# Designing a minibinder for a putative phosphoribosyl transferase

The target is a putative phosphoribosyl transferase from Rhodobacterales.

Target sequence: MTVRPLMFQDRADAGRRLAAALPPLDAANAVVVALPRGGIPVAAEICATHGVPLDLVLVRKIGAPGQPELAIGAVTDGSVPQVIVNEAIARQFGLSADKVRGMGQTLLPEIERRRQSYLSGRDPLALQGKTVVVVDDGVATGATLQASLTALKARKPGRVIVAIPVGPHDIADRLHSLADQVICLSDLTYFGAVGGAYVSFPQVDDATVRAAFDRFAPPRAG

Starting binder: MSKQEKAEEKFIRELIRILREARENGEEGNREVIRKLMELYDRFKDKLSDEVKFSFFLTLAQFAN

Predicted complex (target, then binder):
């Protein structure tokens, strides 16, 4: 008859199910990267099951003058934070690439404050050449995930696996240029919203995030 | 300007217009505005550079997951 899409008790349940669906991961050559905050409890279960360290991706939008919602660039974290400029959009506002880079430089302290808050000053993991498993608690339009995956390109992962409990049925097709594999356990259209796939879906607080990093902190640089 | 650059500028101008109108009408994050943005993106995506696509998704991310 009808196949019911999978529901999850909570984010930890979803993480355990994703951990079971993932291919074997080599702890020396794999990293789980969560989208904060909701992705963290999901990712923590994957880290626990596979023995793989946890990191995150942070992106800060550089907003257009007078239209702050519109991104004219971004600042991303990493070993060397990157300032990305969209020159075509900047031209619409009469801004040079150098001007936008300067605007981006003013955002670096905020990126550092967020990283320190979540990671207690731990350095970002080196992702170059590694298998990176990118995790969120669910995907609706895919905008946040696509922005994060694009930002991660600058850290030069060797292979990218997206692992999400629930998302659009065509999410793998949407991400084919950004990810080498997409694991999506349940179809969002059955639920209407990400939270509908969960029995319990409380807001994830900063204490929960910090606890996960205390357990699964990046290994010491080798 | 190349034909791709002209297509990108059309996309960017329309993106700016839709966002401005939504702001002025108090409709930022409205589901119909999000659908309109996604329809615009789908119409132009094969003509957009990776940089413009990134800015579009980063813009959209603040309104939708």
């Amino acid at each position: 008859m009808t196949v019911r899409p999978l529901m999850f008790q909570d984010r930890a349940d979803a993480g355990r199910r994703l951990a079971a669906a993932l291919p074997p991961l080599d702890a020396a050559n794999a990293v789980v990267v969560a989208l904060p905050r909701g992705g963290i409890p999901v990712a923590a279960e994957i880290c626990a099951t596979h023995g793989v360290p946890l990191d995150l991706v942070l992106v800060r939008k550089i907003g257009a003058p007078g239209q702050p919602e519109l991104a004219i660039g971004a600042v991303t974290d990493g070993s060397v934070p990157q300032v990305i400029v969209n020159e075509a959009i900047a031209r619409q506002f009469g801004l040079s690439a150098d001007k936008v880079r300067g605007m981006g430089q003013t955002l670096l302290p905020e990126i550092e404050r967020r990283r320190q808050s979540y990671l207690s000053g731990r350095d970002p993991l080196a992702l170059q050449g590694k298998t990176v498993v990118v995790v969120d608690d669910g995907v609706a339009t895919g905008a946040t995930l696509q922005a994060s995956l694009t930002a991660l390109k600058a850290r030069k992962p060797g292979r990218v696996i997206v692992a999400i409990p629930v998302g659009p049925h065509d999410i793998a097709d949407r991400l084919h240029s950004l990810a080498d594999q997409v694991i999506c356990l349940s179809d969002l259209t059955y639920f209407g919203a990400v939270g509908g796939a969960y029995v319990s879906f409380p807001q994830v607080d900063d204490a929960t995030v910090r606890a996960a990093f205390d357990r699964f902190a990046p290994p010491r640089a080798g | 300007m190349s034909k791709q650059e002209k297509a990108e500028e059309k996309f960017i101008r329309e993106l700016i217009r839709i966002l401005r109108e939504a702001r002025e009408n108090g409709e930022e994050g409205n589901r119909e505005v999000i659908r309109k943005l996604m329809e615009l993106y789908d119409r132009f995506k094969d003509k957009l550079s990776d940089e413009v696509k990134f800015s579009f998704f980063l813009t959209l991310a603040q309104f939708a997951n």

All structures and binding changes here are computational predictions, not observations.

## Binder helix 3 and its surroundings

Candidate 1 mutates the starting binder from S to M at position 55 and F to W at position 57. Is it predicted to strengthen or weaken binding?

Prediction: Strengthen it. In helix 3, binder S55 hydrogen-bonds to target N86 and the A71 backbone. Methionine gives up those bonds but extends to target I72, G73 and I89. Binder W57 still meets target A143 and Q146, adding A147 and a hydrogen bond to Q146. Broader nonpolar contact probably helps, though neither mutation is isolated. Both enter the running best.

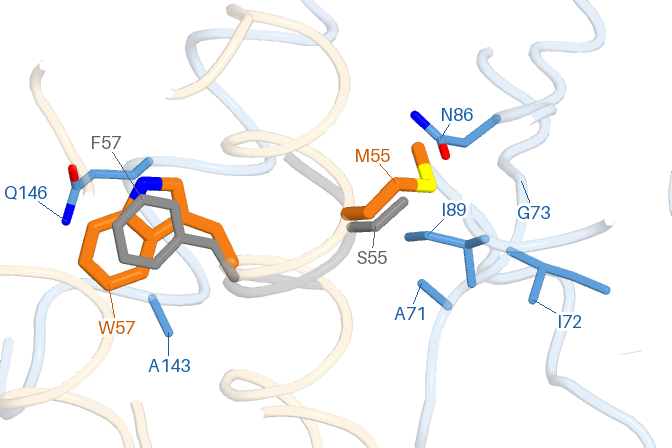
S to M at position 55 and F to W at position 57, with old side chains gray, new ones orange, and target residues including A71, I89 and Q146 blue. Each close-up shows one of several predicted models, with close polar atoms joined by dashes; a bond that most other predictions lack is treated as absent in the text.

Candidate 2 changes E to R at position 28 and N to Q at position 65. Does it retain, exceed or fall short of the running best's binding?

Prediction: It retains it. Binder loop residue 28 trades a like-charge encounter with target E69 for a salt bridge. At the binder's tip, Q65 loses the hydrogen bonds N65 makes to target G138, A140, T141 and G142. The effects may cancel, or both may be small. Neither mutation is kept.

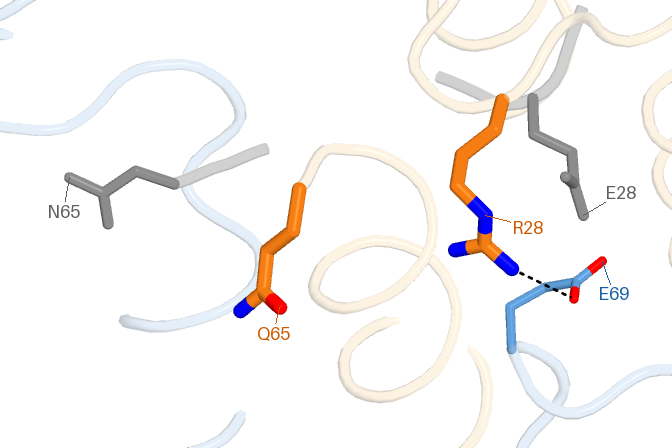
E to R at position 28 and N to Q at position 65, with target E69 and the old binder overlaid on the new pose.

Candidate 3 has L to E at position 15 and A to K at position 61. Is that bad news for binding?

Prediction: Yes, binding suffers badly. Binder residue 15, in helix 1, still meets target L70, and residue 61 still meets target A143 and T144, so the contacts alone explain little. Both mutations probably bury a charge with no partner to repay the lost water. The pair is dropped.

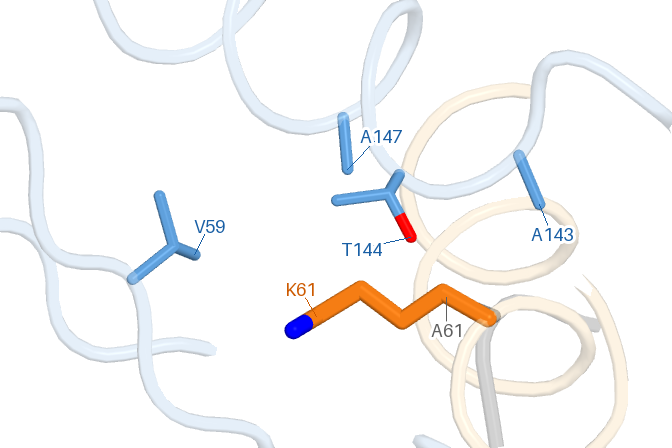
A to K at position 61, with target V59, A143, T144 and A147.

Does the binder bind better with candidate 4's mutations, V to M at position 52 and A to G at position 64?

Prediction: Yes, better. Binder V52 only grazes target N86, whereas the longer methionine reaches target I89. Binder G64 replaces alanine's contact against target T141 with a backbone hydrogen bond, perhaps through glycine's flexibility. Binder I34 also comes against that threonine. Either mutation could be responsible, and both join the running best.

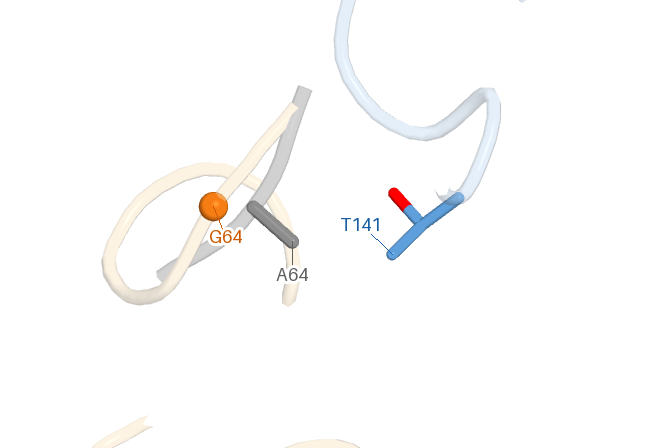
A to G at position 64, beside target T141.

## The binder's C-terminal tail

Weaker or stronger: candidate 5, with G to T at position 29 and N to G at position 65?

Prediction: Neither. Binder loop residue 29 has no lasting hold on the target in either form. Binder G65 keeps backbone hydrogen bonds to target A140 and G142 but loses those to G138, T141 and T144, suggesting that the asparagine side chain is dispensable. The running best stands.

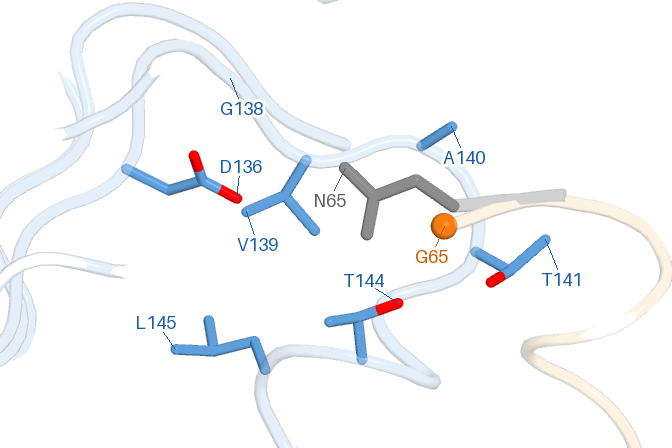
N to G at position 65, with target G138, A140, T141 and T144.

Candidate 6 pairs E to N at position 51 with N to G at position 65. Does it hold the target more tightly?

Prediction: Seemingly not; its grip stays similar. Binder N51, in helix 3, leaves target I84 but keeps the hydrogen bond to N86 and adds one to the V85 backbone. A polar group appears sufficient here without a charge. Binder G65 bonds only to the backbone of target G142. Neither mutation is adopted.

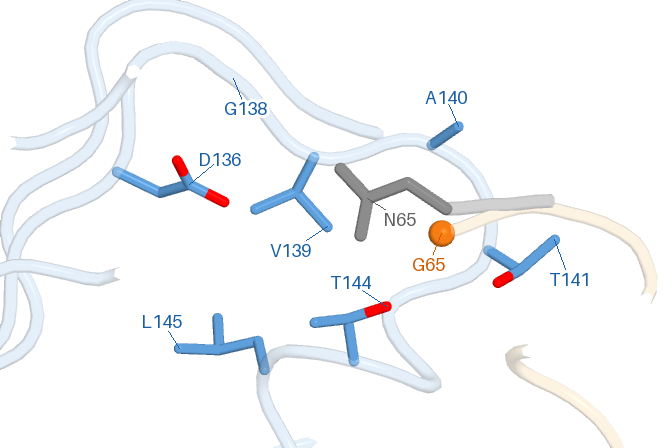
N to G at position 65, alongside target V139, A140 and T141.

Candidate 7 has Q to E at position 62 and N to G at position 65. Should binding strengthen or weaken?

Prediction: Neither; it stays about the same. Binder residue 62 turns a hydrogen bond with target K61 into a salt bridge, but remains against target E69, whose like charge may offset the benefit. Binder G65 again holds only target G142. The running best is unchanged.

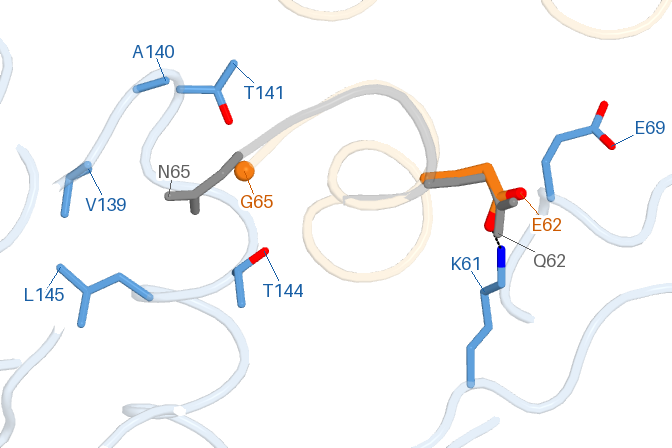
Q to E at position 62 and N to G at position 65, with target K61, E69 and T141.

## Side chains along binder helices 1 and 3

Candidate 8 changes I to L at position 12 and A to L at position 61. Does it match, exceed or fall short of the running best's binding?

Prediction: It falls short. Binder L12 keeps target I89 and Q92 but loses A88, and nearby binder I16 loses Q92 and its backbone bond to target Q67. Binder L61 reaches target T144 as well as A143, yet may crowd a space suited to alanine, as lysine might have. Both are discarded.

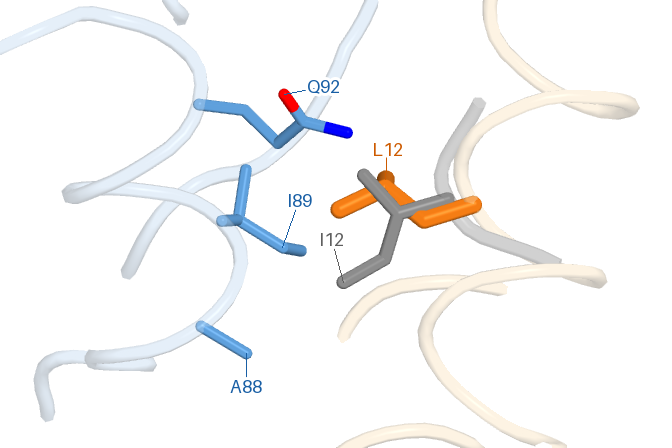
I to L at position 12, with target A88, I89 and Q92.

Is candidate 9, with E to I at position 51 and L to Y at position 58, bad news for binding?

Prediction: Yes, very bad. Binder I51 lies along target I84 to N86 but cannot hydrogen-bond to N86. Binder Y58 keeps leucine's partners, target A71 and A147, while reaching A74 and bonding to the backbone of V59, R60 and K61. Binder Q62 loses its bond to target K61. The larger ring may disturb the fit despite its added contacts. Neither mutation stays.

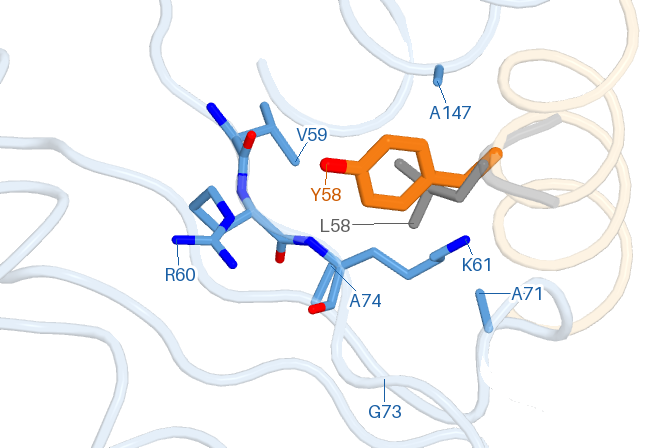
L to Y at position 58, with target V59, R60, K61, A71 and A147.

Does candidate 10 bind better, with M to L at position 55 and L to W at position 60?

Prediction: No, far worse. Binder L55 keeps most of methionine's partners but misses target I89. Binder W60 adds target T141 to its A143 contact, while binder I34 loses that threonine and binder E51 loses its bond to target N86. Shorter reach at 55, excess bulk at 60, or both could be responsible. The pair is rejected.

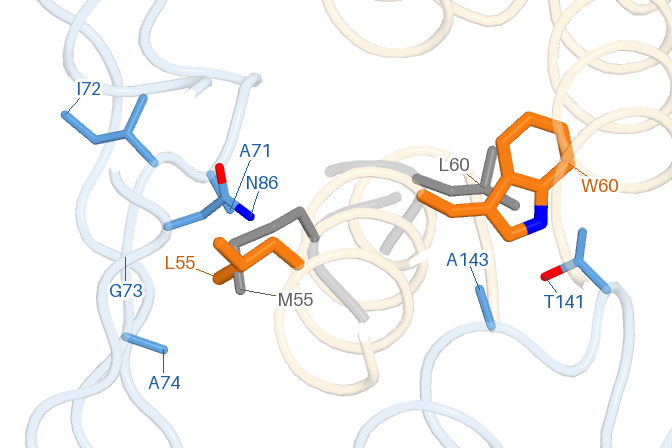
M to L at position 55 and L to W at position 60, with target A71, N86, T141 and A143.

Weaker or stronger: candidate 11, with R to N at position 20 and R to V at position 23?

Prediction: Weaker. In helix 1, binder N20 hydrogen-bonds to target Q67, which arginine only skims. Binder V23, short and uncharged, gives up the salt bridge to target E69. Losing that charge pair plausibly outweighs the new bond. Both arginines remain in the running best.

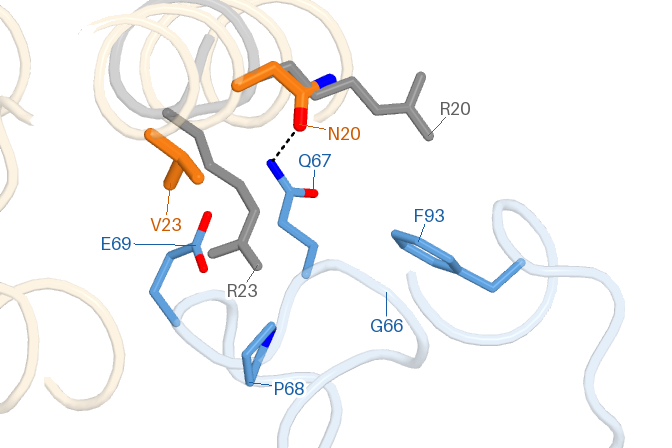
R to N at position 20 and R to V at position 23, with target Q67 and E69.

Candidate 12 has E to W at position 51 and L to N at position 60. Does it hold on more tightly?

Prediction: Seemingly not; its grip loosens greatly. Binder W51 rests on target I84 but, like isoleucine, lacks the bond to N86. Binder N60 hardly reaches target A143, where leucine supplies nonpolar cover. Each site probably loses chemistry that suits it, and neither mutation is kept.

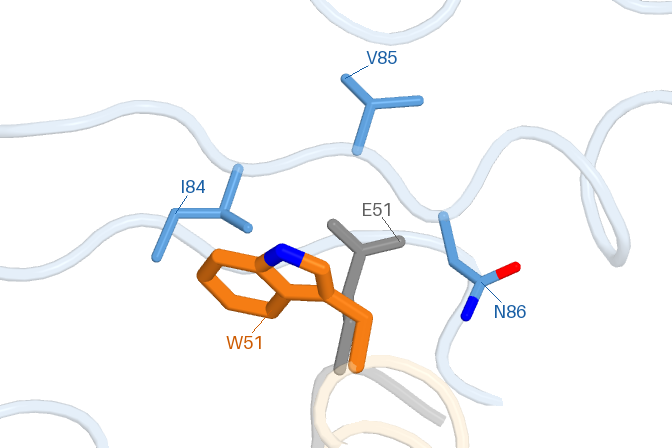
E to W at position 51, with target I84, V85 and N86.

Candidate 13 makes T to N at position 59 and F to R at position 63. Does binding strengthen or weaken?

Prediction: It weakens sharply. Binder N59 keeps the hydrogen bond to the target A71 backbone but loses L70, which threonine's methyl group may suit better. Binder R63 leaves target E69 for a salt bridge with D136. Binder L15 and L19 also lose target L70 and E69 respectively, suggesting a loosened hold on that loop. Both mutations are dropped.

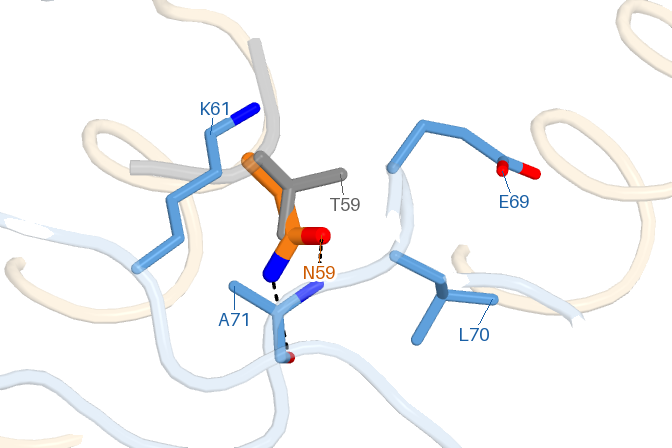
T to N at position 59, with target K61, E69, L70 and A71.

## The surfaces around target A71 and A143

Candidate 14 combines T to R at position 59 with N to S at position 65. Does it retain, exceed or fall short of the running best's binding?

Prediction: It falls far short. Its placement on the target is too uncertain to read new contacts. Since binder position 65 tolerates glycine, suspicion falls on the long, charged arginine replacing threonine against target L70 and A71, though this is unproven. The running best stands.

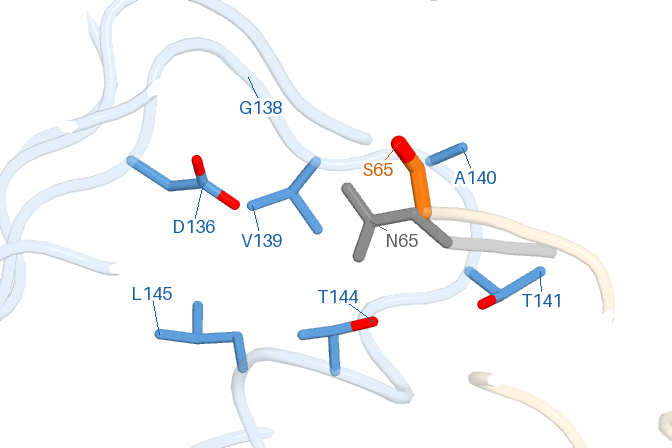
N to S at position 65, with target G138, A140, T141 and T144.

Is candidate 15, with M to E at position 55 and F to D at position 63, bad news for binding?

Prediction: Yes, binding suffers greatly. Binder E55 bonds to the target G73 backbone but loses A71 and I72, placing a charge beside nonpolar I89. Binder D63 gives up the ring's contact with target E69 and only brushes target K61. Unpaired charges probably replace useful nonpolar surface. Neither is carried forward.

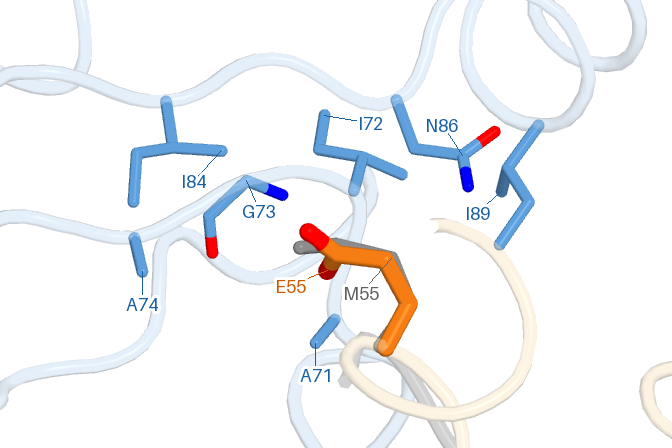
M to E at position 55, with target A71, I72, G73, N86 and I89.

Does candidate 16 bind better, with A to L at position 61 and N to F at position 65?

Prediction: No, worse. Binder L61 again adds target T144. Binder F65 loses the tip's hydrogen bonds and scarcely meets T144, while binder G64 loses its bond to target T141. Both candidates with L61 have weaker predicted binding, which suggests crowding, although phenylalanine may contribute. Both mutations are discarded.

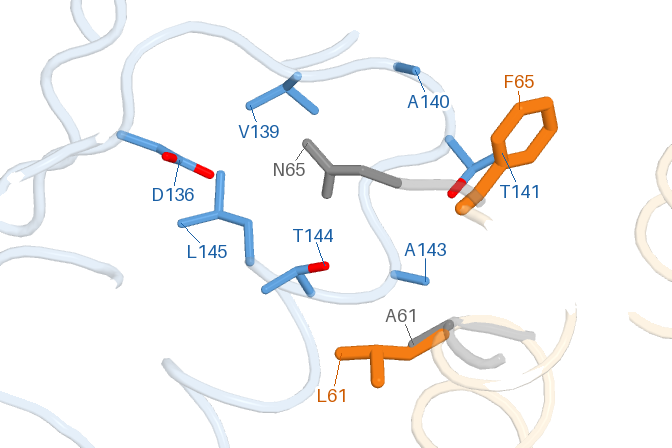
A to L at position 61 and N to F at position 65, with target A140, T141, A143 and T144.

Weaker or stronger: candidate 17, with L to M at position 15 and W to F at position 57?

Prediction: Neither. Binder M15 covers target L70 as leucine does. Binder F57 keeps target A143 and Q146 but loses A147. Both sites seem to accept similar hydrophobic residues, hinting that M55 matters more than W57 in candidate 1. Neither mutation is adopted.

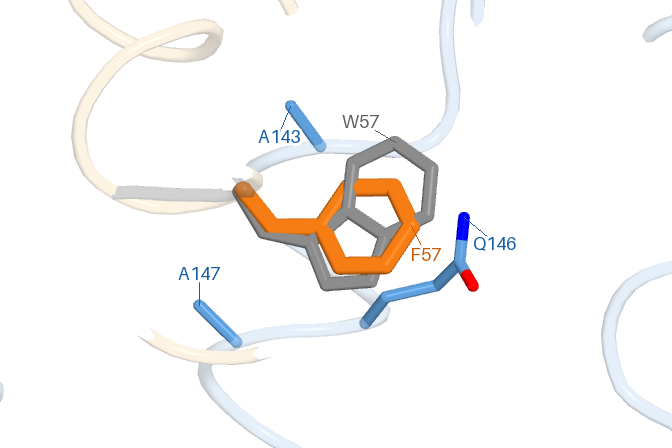
W to F at position 57, with target A143, Q146 and A147.

## What this target wants

The best design is candidate 4, predicted to bind far better than the start. It carries binder M52, M55, W57 and G64.

Final binder: MSKQEKAEEKFIRELIRILREARENGEEGNREVIRKLMELYDRFKDKLSDEMKFMFWLTLAQFGN

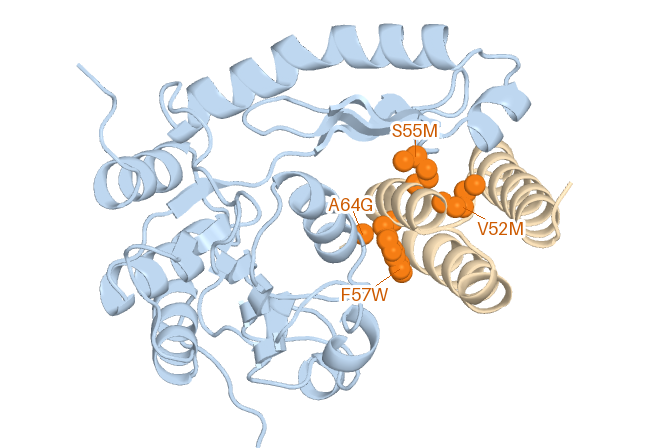
The final complex, with the target pale blue, the binder pale orange and the changed side chains as orange spheres.

Because mutations come in pairs, preferences at single positions are inferences. In binder helix 3, the predictions favor long, flexible, nonpolar side chains at 52 and 55 to reach target I89, and an aromatic at 57 against target A143 and Q146. They favor leucine at 58 and 60, threonine at 59, alanine at 61 and phenylalanine at 63, with a polar residue at 51 that bonds to target N86. Binder F54 covers target V59, A74, I84, A147 and T150, but is never varied.

In helix 1, they favor hydrophobic residues at 12 and 15, facing target I89 and L70 respectively, supported by binder I16 and L19. Arginine suits 23, opposite target E69. In the tail, glycine at 64 allows a backbone bond to target T141, while 65 accepts asparagine or glycine.

The predictions argue against charges at binder positions 15, 55, 59, 61 and 63, and against extra bulk at 58, 60 and 61, even when it adds contacts.